Researcher: The target is Gp20 from unclassified Caudoviricetes, possibly one domain of it: MSKVLDYESKRISKGLKLRMERQELKEDIDRLELVYSTMISLHNVCDPHISPIMDDLLTQTRSLRRRLSDVLVKIRKLEEE

The starting design is a 94-residue minibinder: VSLSFRLSRKSSSRASRRLARAALRTLKKHGITPESLKKEYPEEFEKAKKIIEEEAEKGGEVDAEKALKKALKENPILALIVVLLIALAVLASA

How does it sit?

Modeller: All structures and binding outcomes here are computed, with no experiments behind them. The binder's Leu68, Leu72, Leu80 and Val83 cover a helical target surface including Val35, Met39, Ile53 and Leu57. Binder Tyr41, Pro76 and Ile77 surround target Arg31, binder Glu65 lies near target Asp47, and the binder's first helix runs alongside the target from Leu34 to Val45.

Researcher: How does binding shift, if at all, with A20N+A23E?

Modeller: It is predicted to shift downward. The binder's first-helix alanines graze target Thr38, Ser41 and Leu42, and the variant has no reliable pose. Larger polar groups may fit poorly there.

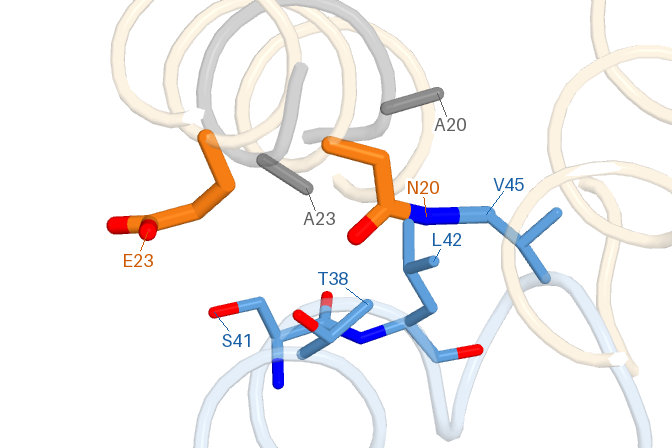
A20N+A23E near target Thr38, Ser41 and Leu42, with old side chains gray, new ones orange and target residues blue. Throughout, dashed lines are the polar contacts of just the one model drawn; the text counts only contacts that most of the models share.

Researcher: What happens when the binder carries P76D?

Modeller: Predicted binding deteriorates. The fifth-helix proline rests against target Asp28, Arg31 and Leu32. Aspartate might repel that Asp28, though its placement is uncertain.

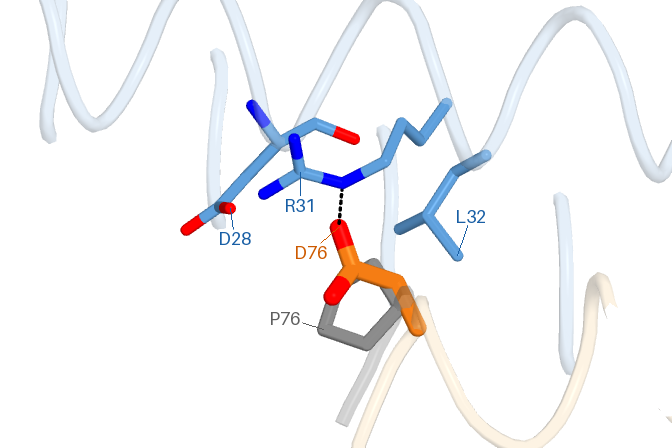
P76D beside target Asp28, Arg31 and Leu32.

Researcher: Does A23V+I86W bind more tightly than the baseline, still the starting design?

Modeller: No, modelled binding is weaker. Binder Ala23 lightly touches target Thr38 and Ser41, as binder Ile86 does target Leu42 and Cys46. Added bulk may crowd the interface, but no dependable pose shows where.

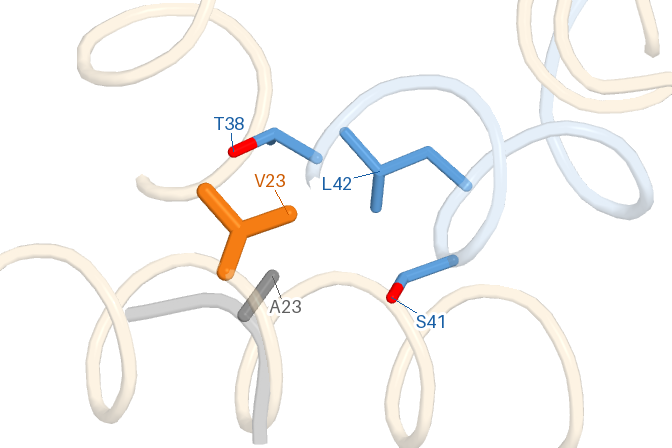
A23V laid onto the earlier design's pose, with target Thr38, Ser41 and Leu42.

Researcher: Is binding lower or higher after L68W+P76K?

Modeller: Lower, by prediction, with no clear docking. Binder Leu68, on the fourth helix, nestles among target Val35, Met39 and Ile53. Tryptophan could overfill that space, or the lysine could repel target Arg31.

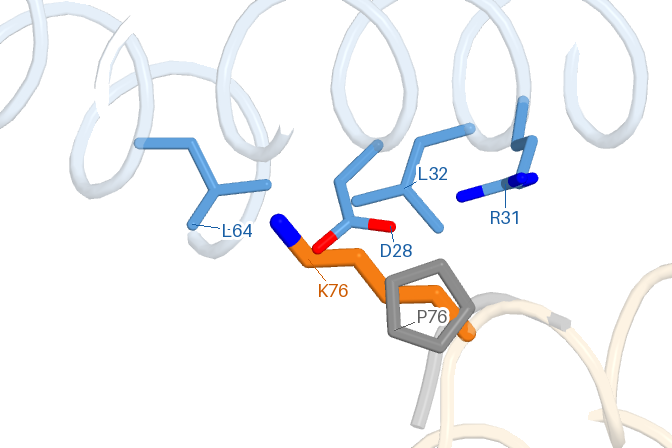
P76K laid onto the earlier design's pose, with target Asp28, Arg31 and Leu32.

Researcher: Is A20M+E65D a gain or a loss?

Modeller: A predicted loss, with the new contacts unresolved. Aspartate keeps a negative charge near target Asp47, while methionine adds bulk by target Leu42. Either mutation could be responsible.

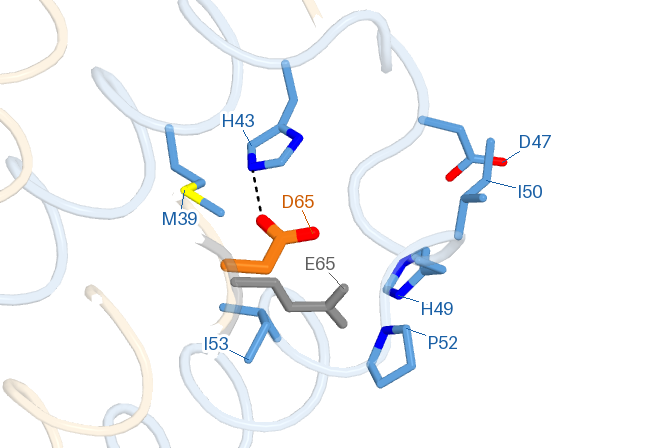
E65D with target His43, Asp47 and Ile53.

Researcher: How does binding shift with A20G+E65S?

Modeller: The prediction shifts sharply upward, and this design becomes the baseline. Binder Glu65 leaned on target Ile53 near the like-charged Asp47; serine just brushes target His43 and Ile53. The glycine still grazes target Leu42, which binder Val90 now meets. Relief of repulsion is plausible, but glycine's smallness may also contribute.

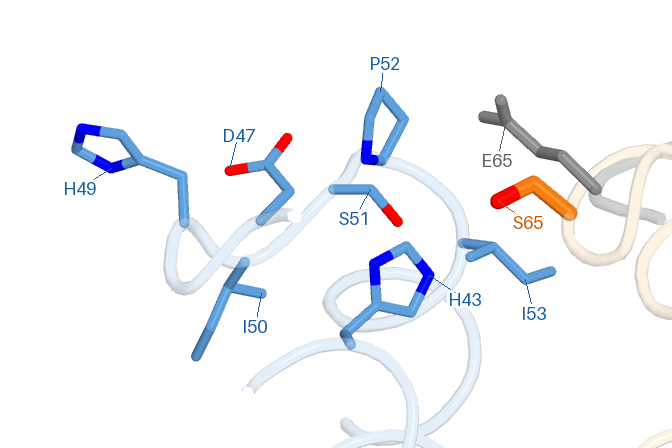
E65S with target His43, Asp47 and Ile53.

Researcher: What happens with L27N+Y41W?

Modeller: Predicted binding stays about level, so the baseline stands. Binder position 27 trades packing against target Leu34 for a hydrogen bond to target Thr38, while binder loop position 41 loses its hydrogen bond to target Arg31. These changes may offset each other.

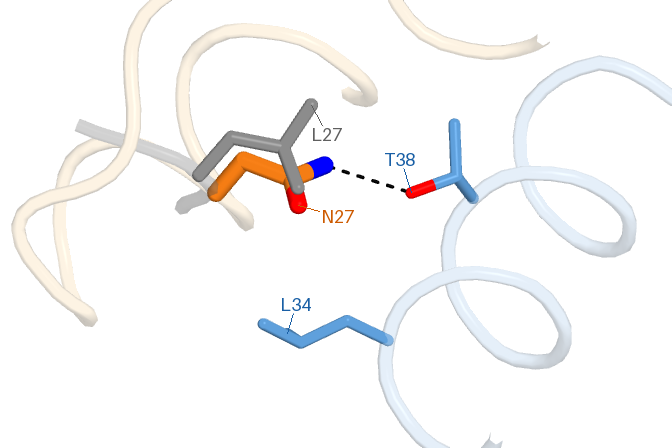
L27N beside target Leu34 and Thr38.

Researcher: Does L68I+P76E bind more tightly than the baseline?

Modeller: No, computed binding is far weaker, without a trustworthy pose. Isoleucine branches nearer the backbone and may fit target Val35, Met39 and Ile53 poorly. Glutamate replaces proline's compact ring with an acid near target Asp28.

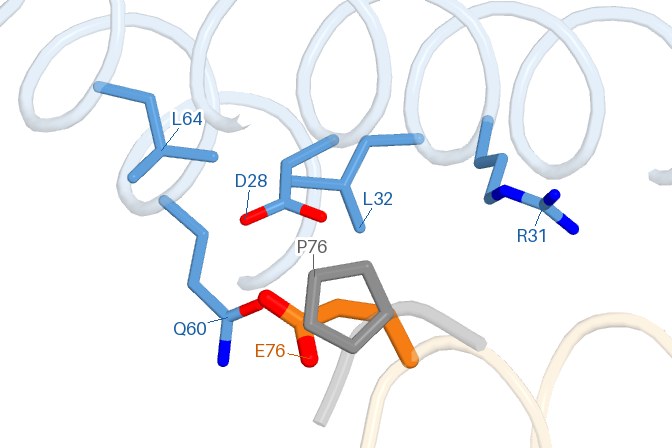
P76E with target Asp28, Arg31 and Leu32.

Researcher: Is binding lower or higher after A23T+I77Q?

Modeller: Much lower in the prediction. In the baseline, binder Ala23 skims target Thr38 and binder Ile77 lies against target Arg31. Threonine adds bulk and both mutations add polarity, but the uncertain pose cannot separate their effects.

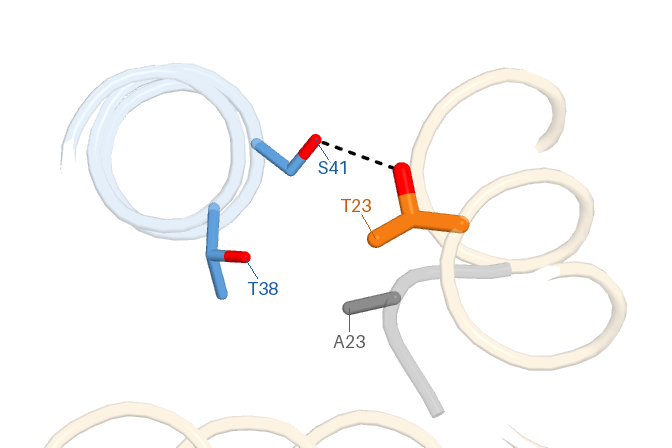
A23T near target Thr38 and Ser41.

Researcher: Is L72I a gain or a loss?

Modeller: A modelled loss. Both side chains meet target Asp56, Leu57 and Gln60, while binder Val90 moves from target Leu42 to Val45. The contacts offer no clear explanation.

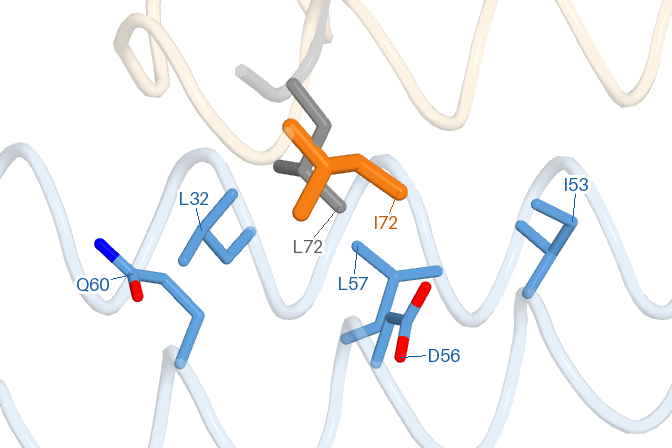
L72I with target Asp56, Leu57 and Gln60.

Researcher: Does binding shift with L27A+L72K?

Modeller: Steeply downward, by prediction, with no settled placement. Alanine shortens the side chain covering target Leu34, and lysine brings charge toward target Leu57. Both could cost hydrophobic packing.

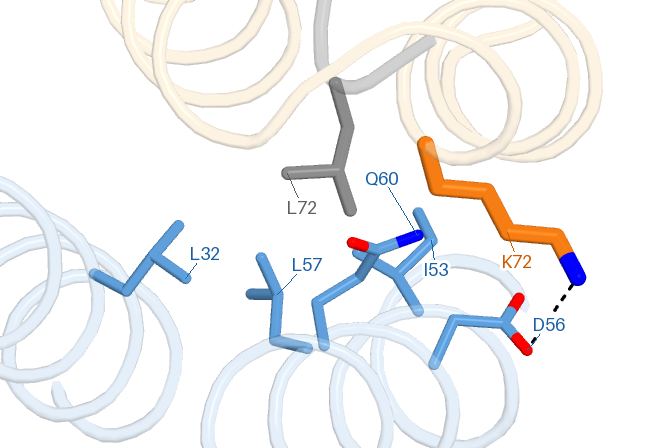
L72K with target Asp56, Leu57 and Gln60.

Researcher: What happens when the binder carries A79Y?

Modeller: Binding is expected to deteriorate greatly. This fifth-helix alanine only just reaches target Val35, and the variant cannot be placed reliably. Light contact apparently does not mean room for an aromatic ring.

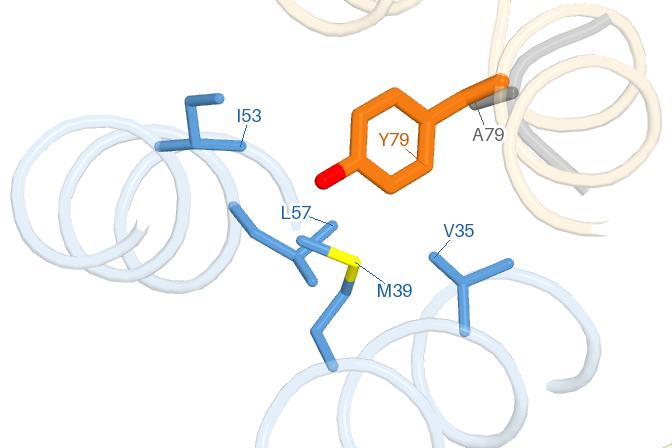
A79Y with target Val35, Met39, Ile53 and Leu57.

Researcher: Does L7W bind more tightly?

Modeller: No, predicted binding is essentially unchanged, and the leucine stays. This binder loop residue lies against target Cys46, whereas tryptophan merely brushes target Val45, which binder Val90 also picks up. The larger ring seems to find little extra surface.

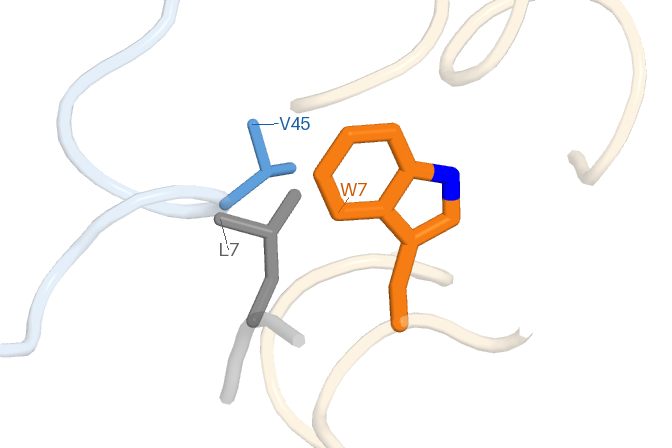
L7W near target Val45, with the old binder laid onto the new pose.

Researcher: Is binding lower or higher after D63S?

Modeller: Higher, as modelled, so D63S joins A20G+E65S in the baseline. The loop aspartate had no consistent target contact, while serine hydrogen-bonds to target Asp47. Binder Ser8 gains hydrogen bonds to the target backbone at Asn44 and Val45, plus packing on the latter, though binder Leu80 leaves target Arg31. Replacing an acid with a neutral donor probably suits the target's carboxylate.

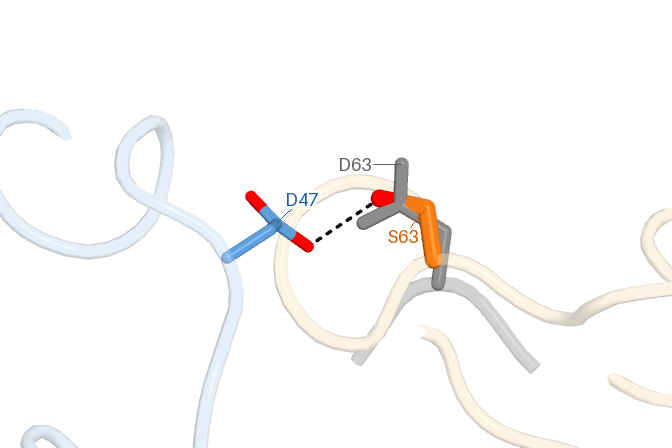
D63S beside target Asp47.

Researcher: Is L72F+P76L a gain or a loss?

Modeller: A large predicted loss, leaving no credible pose. Binder Leu72 meets target Leu57, and binder Pro76 fits against target Asp28, Arg31 and Leu32. Both replacements are hydrophobic, which suggests that size and shape matter too.

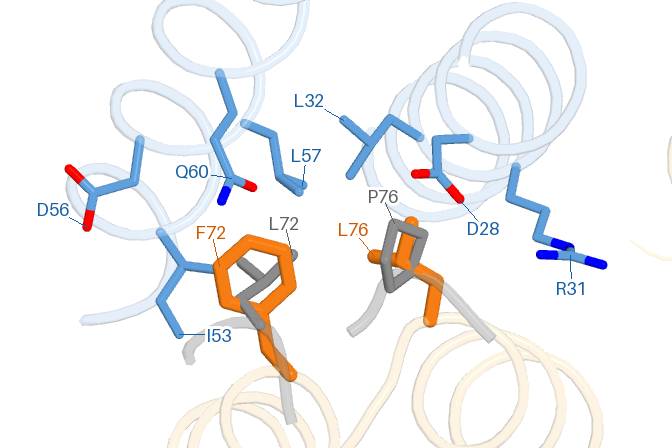
L72F+P76L with target Asp28, Arg31, Leu32 and Leu57.

Researcher: How does binding shift with I77V+L80F?

Modeller: Far downward in the prediction. Valine may reach target Arg31 less well than isoleucine, and phenylalanine may crowd target Leu34 and Val35, where the leucine sits. The new arrangement is too uncertain to tell.

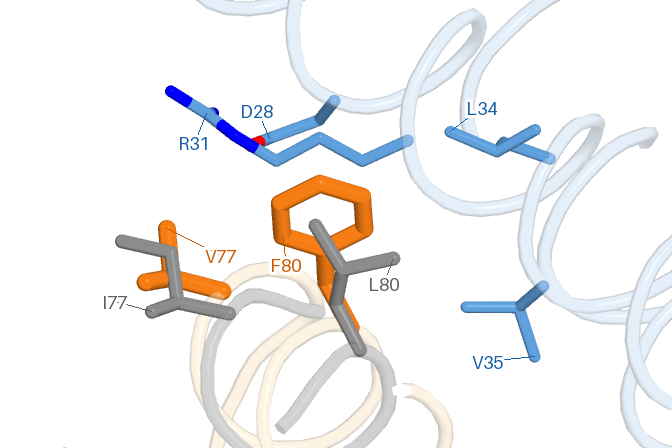
I77V+L80F with target Arg31, Leu34 and Val35.

Researcher: What happens with L19K+I77Q?

Modeller: Predicted binding improves, and both mutations are kept. Binder Leu19 only skimmed target Ser41, Leu42 and Val45; lysine settles against that valine, presumably through its hydrocarbon stem. Glutamine keeps the packing against target Arg31 and adds a hydrogen bond to it. Binder Leu80 regains that arginine, while binder Ser8 loses its bond to target Asn44 and its packing on target Val45. Neither mutation earns sole credit, but the result hints that threonine was the trouble in A23T+I77Q.

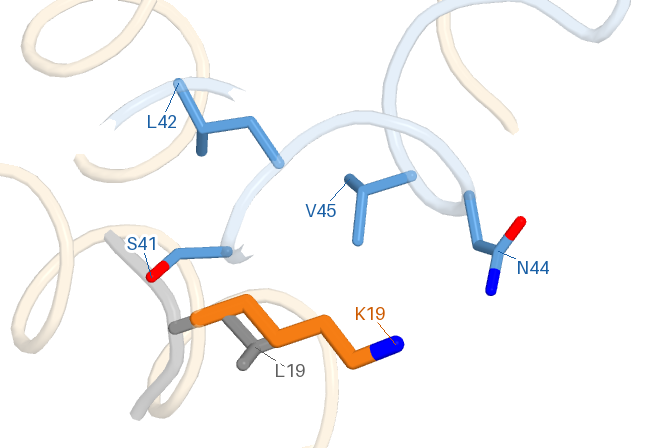
L19K with target Ser41, Leu42 and Val45.

Researcher: Which design is best overall?

Modeller: The one carrying L19K+A20G+D63S+E65S+I77Q, predicted to bind far better than the start, with a confidently modelled interface: VSLSFRLSRKSSSRASRRKGRAALRTLKKHGITPESLKKEYPEEFEKAKKIIEEEAEKGGEVSASKALKKALKENPQLALIVVLLIALAVLASA

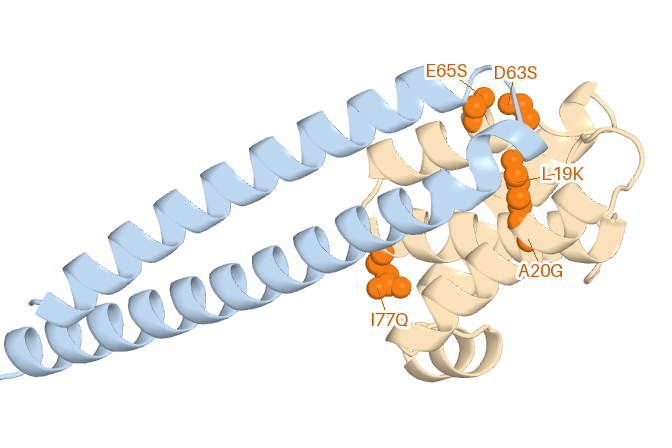
The whole final complex, with the target pale blue, the binder pale orange and side chains that differ from the start as orange spheres.

Researcher: What does this target want from a binder?

Modeller: The predictions favor a closely fitted aliphatic core: binder Leu68, Leu80 and Val83 around target Val35, Leu72 on target Leu57, and Val90 on target Leu42 and Val45. Even isoleucine at binder position 72 falls short, and every design replacing binder Pro76 fares worse.

Near target Asp47, they favor small neutral donors at binder positions 63 and 65, where both serines hydrogen-bond to it in the final design. Target Arg31 takes hydrogen bonds from binder Tyr41 and Gln77, and target Val45 accommodates binder Lys19.

They also favor keeping binder positions 20, 23 and 79 small, and avoiding acids at 63, 65 and 76 and aromatic rings at 68, 72, 79 and 80. Much of this rests on paired mutations, so the firmest predicted preferences are those isolated in the binder: serine over aspartate at 63, leucine over isoleucine at 72, proline over aspartate at 76, and alanine over tyrosine at 79.